# Shaping a minibinder for a Leptospira permease

The surface this minibinder covers on a Leptospira permease is a patch of β-strands edged by loops. The strands offer hydrophobic side chains among charged ones, while the loops present lysines, asparagines, serines and a proline. All structures and binding effects described here are computed, not measured.

Target sequence: MVANPKTSDTKDKSVSKDSKTKIQTSYAKNRKLKTSSVVTSSSAALPPIILKNHKGNWKPLELLWEESSGAVAPEFRYAKKYLLITDTKKIYLTRRVIKNGKLVLDETKEIQPKMYQKWMIALFEKGIHQLPMEEIPEEQVTGISYNFVTFRFSSTKSKFYYQLDEINQPNWEKKKEIIDYIERMKP

Starting binder, 68 residues: QDEFDKLSPQQQDDVLDPVMDMTQDEIANSEYAKNPGSDFYKGLREFKASYNARLREATGDEAAERRQ

Computed backbone of the complex, before any changes:
Amino acid sequence: MVANPKTSDTKDKSVSKDSKTKIQTSYAKNRKLKTSSVVTSSSAALPPIILKNHKGNWKPLELLWEESSGAVAPEFRYAKKYLLITDTKKIYLTRRVIKNGKLVLDETKEIQPKMYQKWMIALFEKGIHQLPMEEIPEEQVTGISYNFVTFRFSSTKSKFYYQLDEINQPNWEKKKEIIDYIERMKP
Amino acid sequence: QDEFDKLSPQQQDDVLDPVMDMTQDEIANSEYAKNPGSDFYKGLREFKASYNARLREATGDEAAERRQ
Repeated sequence: MVANPKTSDTKDKSVSKDSKTKIQTSYAKNRKLKTSSVVTSSSAALPPIILKNHKGNWKPLELLWEESSGAVAPEFRYAKKYLLITDTKKIYLTRRVIKNGKLVLDETKEIQPKMYQKWMIALFEKGIHQLPMEEIPEEQVTGISYNFVTFRFSSTKSKFYYQLDEINQPNWEKKKEIIDYIERMKP
Repeated sequence: QDEFDKLSPQQQDDVLDPVMDMTQDEIANSEYAKNPGSDFYKGLREFKASYNARLREATGDEAAERRQ
């Protein structure tokens, strides 16, 4: 009985109609909102994104993307690290890329405000802020690279991980869309 | 910690956004430092330190020139 009460919490979780209903309702709302509204994500459906504080300075933004090959021969190794980060008056994009075992890009460039605004609008439209905070599994599979996107805009934060070979990962279609967009960010 | 998490999103932004504009010395002399042992204050210090480290990593010392 005592174990079952805590296990019945697991049973509730396993039957989890409330949790699944809430999760399914959330996805259904997002799907219905996109389909039925066709309002094209107007400001009525999505609040305006305010990028500057009352002093006219950029709000804190850290967007970090890290992806790498797993255990492969050195001549096939790749790694990518993009960091989009604001300072009080400036926005910076750092891109570091290793391809075929060689460093092929390593730069930090200042980003123009209009480009930054365009990127932030697109990322929010893709729902980067709505993904849950995920952690790497405590038991990791040897030879697998765990890849990340970490997003923090003021108090809004999300973090997800993914594996290149796994197409059935939670939210993969949305994650993939976000990752592909980040990869296309250039000064 | 529960105090910060119980704030509305706008109230949380109203704390984090000004902290972005402050040096560590300014934070330590601010109203946020009234209870320096609090999880709230420690969290702000950690947020700022982590942010500055990331900025320094991206741009070198010039972009994080504000006092460490």

On the binder's first helix, Asp13 hydrogen-bonds to target Ser154 and Ser155, Asp17 pairs with target Lys59, and Asp21 hydrogen-bonds to target Asn53 and Asn57. The third helix lies against the strands around target Ile85. Each mutant is built from and compared with the current lead, initially this starting binder.

## Mutant 1

Pro9 to Lys, Asn29 to Gln and Thr59 to Leu are expected to reduce affinity sharply. Thr59 originally rests against target Tyr92, Pro9 grazes target Ser155, and Asn29 has no lasting contact. The mutant cannot be placed reliably, leaving the cause unclear.

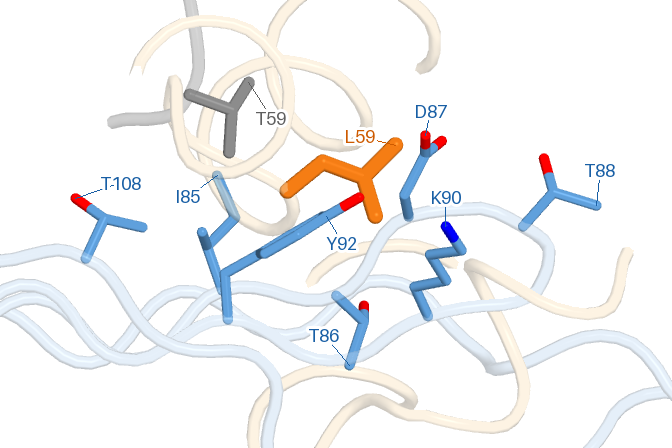
Thr59 to Leu, overlaid on the earlier pose, with the old side chain gray, the new orange, and target residues including Tyr92 blue. Each close-up shows one of several predicted models, with close polar atoms joined by dashes; the text counts only contacts that most of the models share.

## Mutant 2

Asp17 to Tyr, Leu55 to Ala and Ala58 to Tyr bring a large predicted loss of affinity. No convincing pose emerges. Tyrosine cannot replace Asp17's salt bridge with target Lys59, and alanine offers target Ile85 less surface than leucine, so either may contribute.

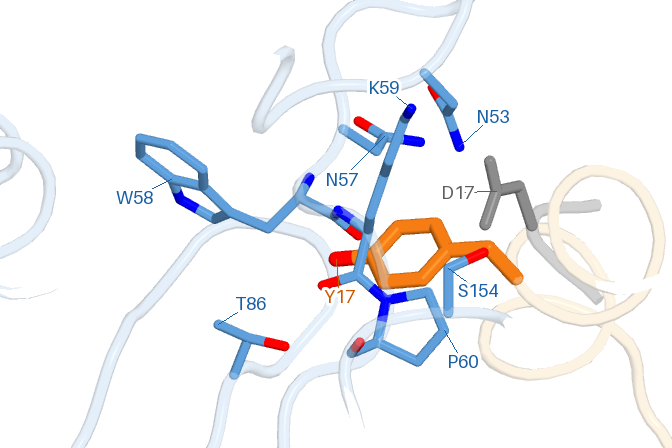
Asp17 to Tyr, overlaid on the earlier pose near target Lys59 and Ser154.

## Mutant 3

With Leu16 to Glu, Asp21 to Glu and Tyr51 to Leu, expected affinity falls steeply. Tyr51 packs against target Pro60, Leu61, Glu62 and Ile85 and hydrogen-bonds to Leu61 and Thr86. Leucine lacks its ring and hydroxyl, but without a dependable pose, the two glutamates remain suspects too.

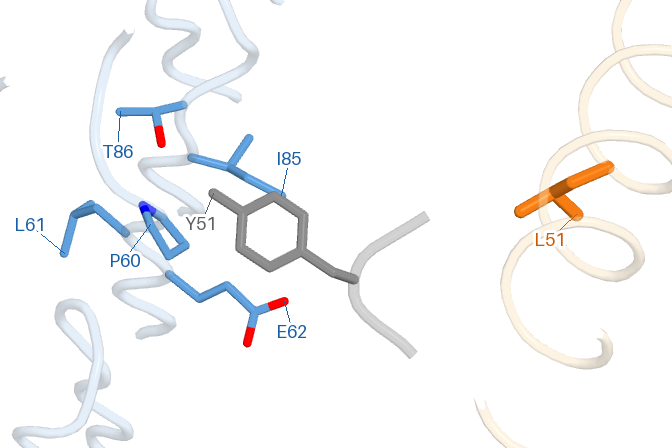
Tyr51 to Leu, overlaid on the earlier pose near target Pro60, Ile85 and Thr86.

## Mutant 4

Asp13 to Pro, Met20 to Ile and Leu55 to Arg are expected to reduce affinity greatly. The binder's placement is uncertain. Proline cannot make Asp13's side-chain hydrogen bonds and may distort the helix, while arginine brings charge where leucine met target Ile85.

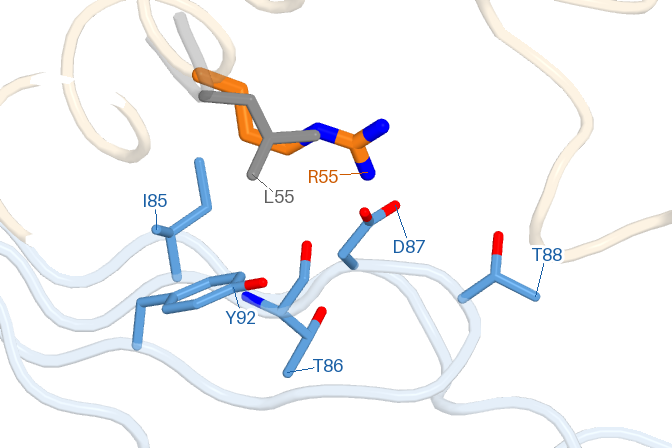
Leu55 to Arg, overlaid on the earlier pose near target Ile85 and Asp87.

## Mutant 5

Changing Arg54 to Thr, Glu57 to Trp and Ala58 to Asn gives much weaker predicted binding. In the current lead, Arg54 lies across target Leu83 and Ile85, and Glu57 pairs with target Lys81. Losing that reach and charge may matter, though no reliable pose confirms it.

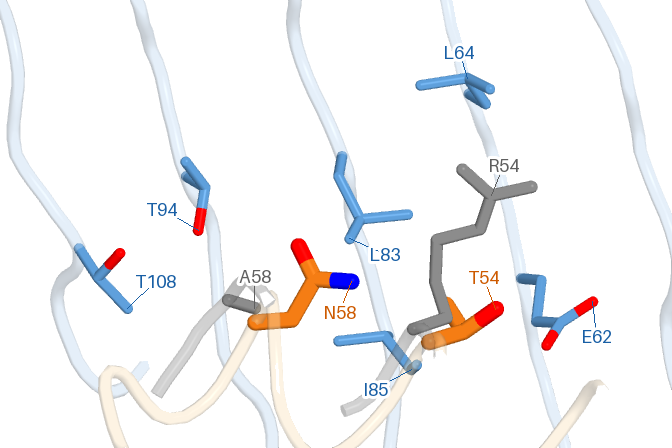
Arg54 to Thr and Ala58 to Asn, overlaid on the earlier pose near target Leu83, Ile85 and Thr108.

## Mutant 6

Tyr51 to Phe, Leu55 to Asp and Ala58 to Glu are expected to reduce affinity severely. The complex is again poorly defined. Phenylalanine lacks tyrosine's hydrogen-bonding hydroxyl, and Asp55 would put negative charge beside the target's hydrophobic Ile85 and acidic Asp87, plausibly a poor match for both.

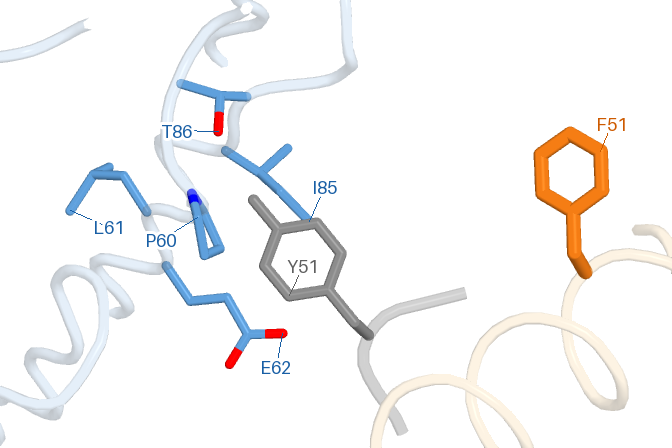
Tyr51 to Phe, overlaid on the earlier pose near target Leu61 and Thr86.

## Mutant 7

Lys6 to Arg, Pro18 to Asp and Thr59 to Leu are expected to enhance affinity greatly, making this the current lead. Leu59 keeps threonine's contact with target Tyr92, offering the ring a more hydrophobic partner. Asp18 brushes target Lys55, and removing proline may steady the first helix. Arg6 makes no lasting contact. Elsewhere, binder Asp13 gains contacts with target Ser154, while binder Gln12 eases off target Ser155.

No single substitution can take the credit, and Leu59 also appears in mutant 1, with the opposite outcome.

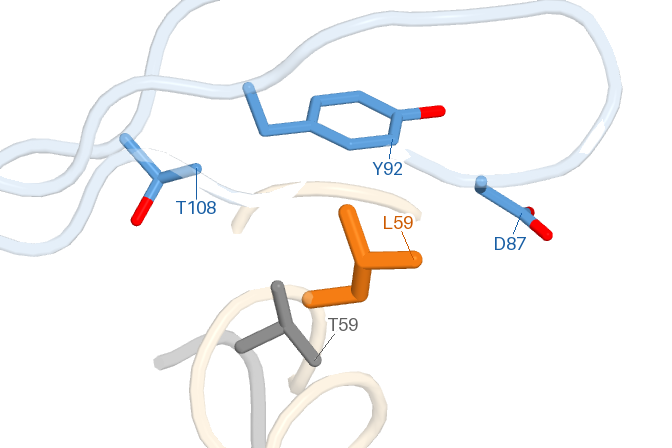
Thr59 to Leu beside target Asp87, Tyr92 and Thr108.

## Mutant 8

Pro9 to Lys, Gln24 to Leu and Tyr51 to Gln lower predicted affinity. Lys9 gains hydrogen bonds to target Ser155 and Thr156, but Gln51 only skims the surface tyrosine occupied, and Leu24 stays off the interface. The binder shifts and Asp13 loses its hydrogen bonds to target Ser154, so the losses may outweigh the gains.

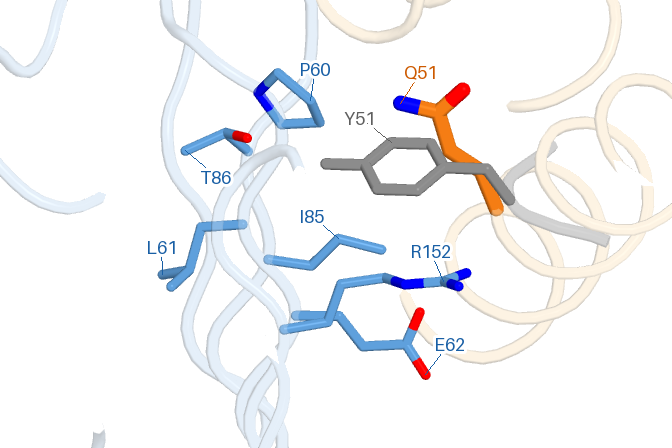
Tyr51 to Gln beside target Pro60, Ile85 and Thr86.

## Mutant 9

Arg6 to Lys, Gln12 to Arg and Tyr51 to Gln are expected to reduce affinity sharply. Tyrosine's packing and hydrogen bonds disappear, while neither Lys6 nor Arg12 adds a firm contact. The shifted pose brings binder Arg54 against target Glu62, apparently too little to compensate.

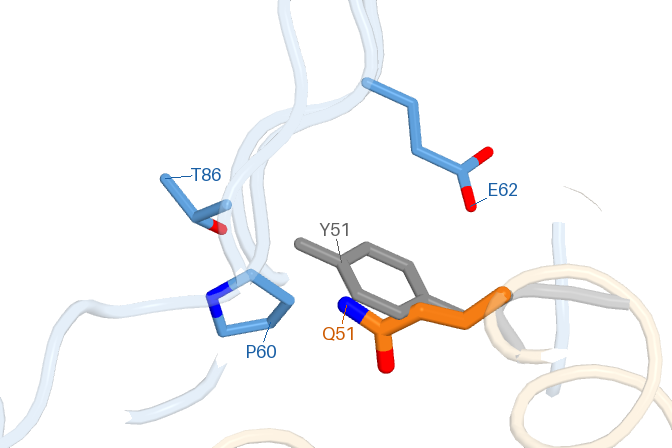
Tyr51 to Gln near target Pro60, Glu62 and Thr86, with the old binder overlaid on the new pose.

## Mutant 10

Pro9 to Lys, Met20 to Ala and Tyr51 to Gln are expected to enhance affinity, and all three pass into the current lead. Lys9 hydrogen-bonds to target Ser155 and Thr156. Ala20 keeps methionine's contact with target Pro60 but not Asp87, and Gln51 touches the target only lightly. As the pose shifts, binder Arg54 meets target Glu62, although it also nears the like-charged Lys81.

Mutant 8 shares Lys9 and Gln51, so the difference lies in having Ala20, retaining Gln24, or both. Perhaps the smaller alanine lets the binder settle better once tyrosine is gone.

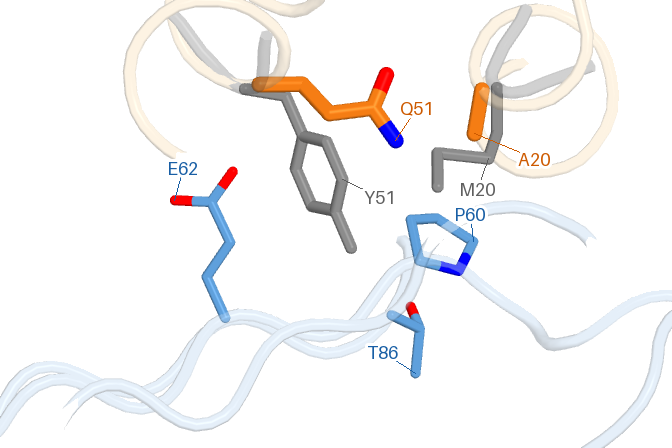
Tyr51 to Gln and Met20 to Ala near target Pro60, Glu62 and Thr86, with the old binder overlaid on the new pose.

## Mutant 11

After Asp13 to Thr, Asp21 to Ser and Gly43 to Met, predicted affinity drops steeply. Thr13 still bonds to target Ser155 but loses the backbone bond there, and Ser21 bonds to target Asn57 but not Asn53. Met43 finds no steady partner. The binder shifts and Lys9 loses its hydrogen bonds, suggesting that these loop contacts depend on one another.

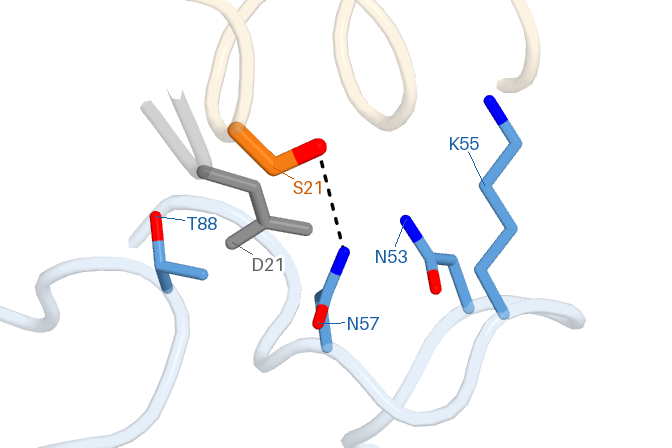
Asp21 to Ser beside target Asn53, Asn57 and Thr88.

## Mutant 12

Phe4 to Leu, Asp5 to Asn and Asp18 to Leu are expected to reduce affinity greatly. In the current lead, Asp18 forms a salt bridge with target Lys55, which leucine cannot supply. Phe4 and Asp5 have no steady target contact but might support the binder's fold. With no trustworthy pose, both explanations stay open.

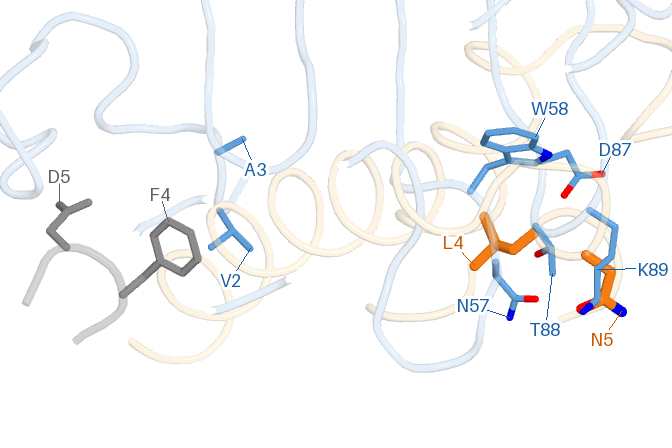
Asp5 to Asn and Phe4 to Leu, overlaid on the earlier pose, with target Asn57, Trp58 and Thr88.

## Mutant 13

Asp13 to Leu, Asp17 to Ile and Arg67 to Asn produce a large fall in expected affinity. No clear pose results. Arg67 has no steady contact to lose, so the likelier cause is that hydrophobic side chains cannot replace the aspartates' bonds to target Lys59, Ser154 and Ser155.

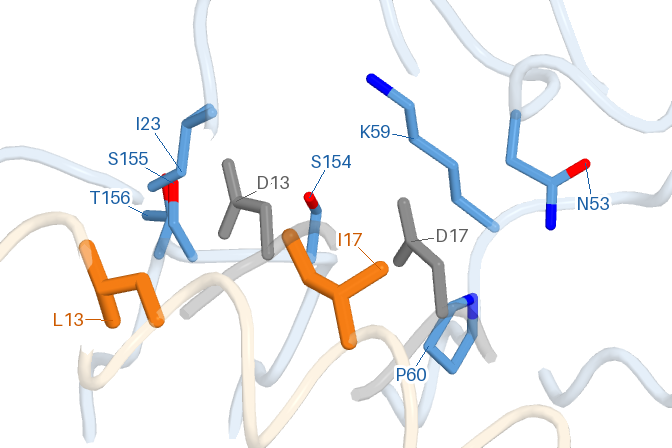
Asp17 to Ile and Asp13 to Leu beside target Lys59, Ser154 and Ser155.

## Mutant 14

Lys9 to Arg, Asp17 to Ser and Ala20 to Ser are expected to reduce affinity. Although the pose shifts, Arg9 and Ser20 preserve their predecessors' contacts. Ser17 still touches target Asn53 but gives up the Lys59 salt bridge and Ser154 hydrogen bond, probably the main cost.

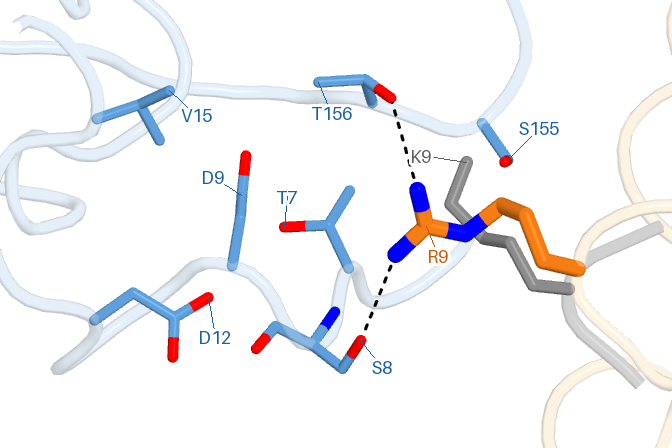
Lys9 to Arg beside target Ser155 and Thr156.

## Mutant 15

With Asp5 to Glu, Asp21 to Leu and Leu59 to Phe, predicted binding is far weaker. The binder adopts a different pose, with Glu5 off the interface. Leu21 trades the target's asparagines for Pro60, Asp87 and Thr88, while Phe59 leaves target Tyr92 for a patch around Leu64 and Leu83. This new packing apparently cannot replace the old arrangement.

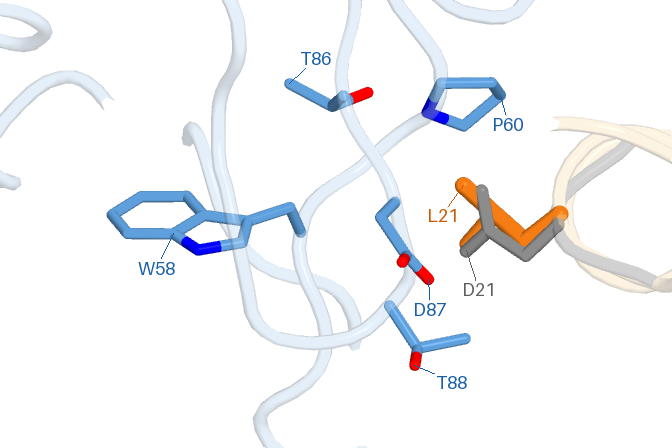
Asp21 to Leu near target Pro60, Asp87 and Thr88, with the old binder overlaid on the new pose.

## What this target wants

The best design is mutant 10, with predicted affinity far above the start. It carries Lys6 to Arg, Pro9 to Lys, Pro18 to Asp, Met20 to Ala, Tyr51 to Gln and Thr59 to Leu.

Final binder: QDEFDRLSKQQQDDVLDDVADMTQDEIANSEYAKNPGSDFYKGLREFKASQNARLREALGDEAAERRQ

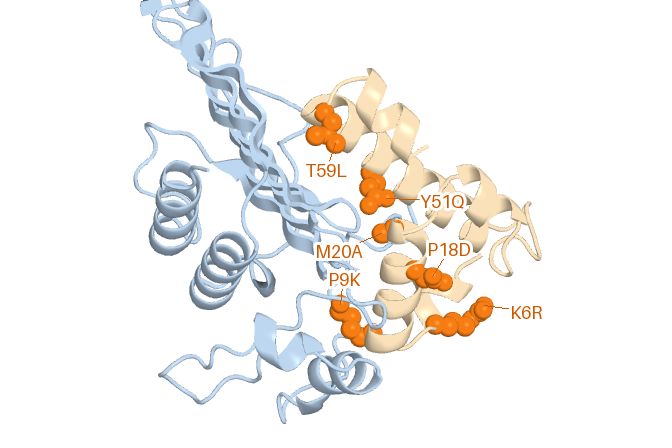
The final complex, with the target pale blue, the binder pale orange, and side chains that differ from the start as orange spheres.

The predictions favor a polar, largely acidic first helix facing the target's loops. Binder Asp17 and Asp18 pair with target Lys59 and Lys55, Asp13 bonds to target Ser155, and Asp21 bridges target Asn53 and Asn57. A long hydrogen-bond donor at binder position 9 reaches target Ser155 and Thr156.

On the third helix, they favor hydrophobic packing flanked by charge: Phe47 on target Pro60, Leu55 on target Ile85 and Leu59 on target Tyr92, with Arg54 across target Leu83 and Glu57 pairing with target Lys81. Glutamine at binder position 51 comes out ahead only alongside both Lys9 and the small Ala20.

Because substitutions come in groups, individual preferences remain inferences. Still, the predictions argue against swapping the interface aspartates for neutral side chains, shrinking or charging Leu55, enlarging Ala58, or introducing proline into the middle of the first helix.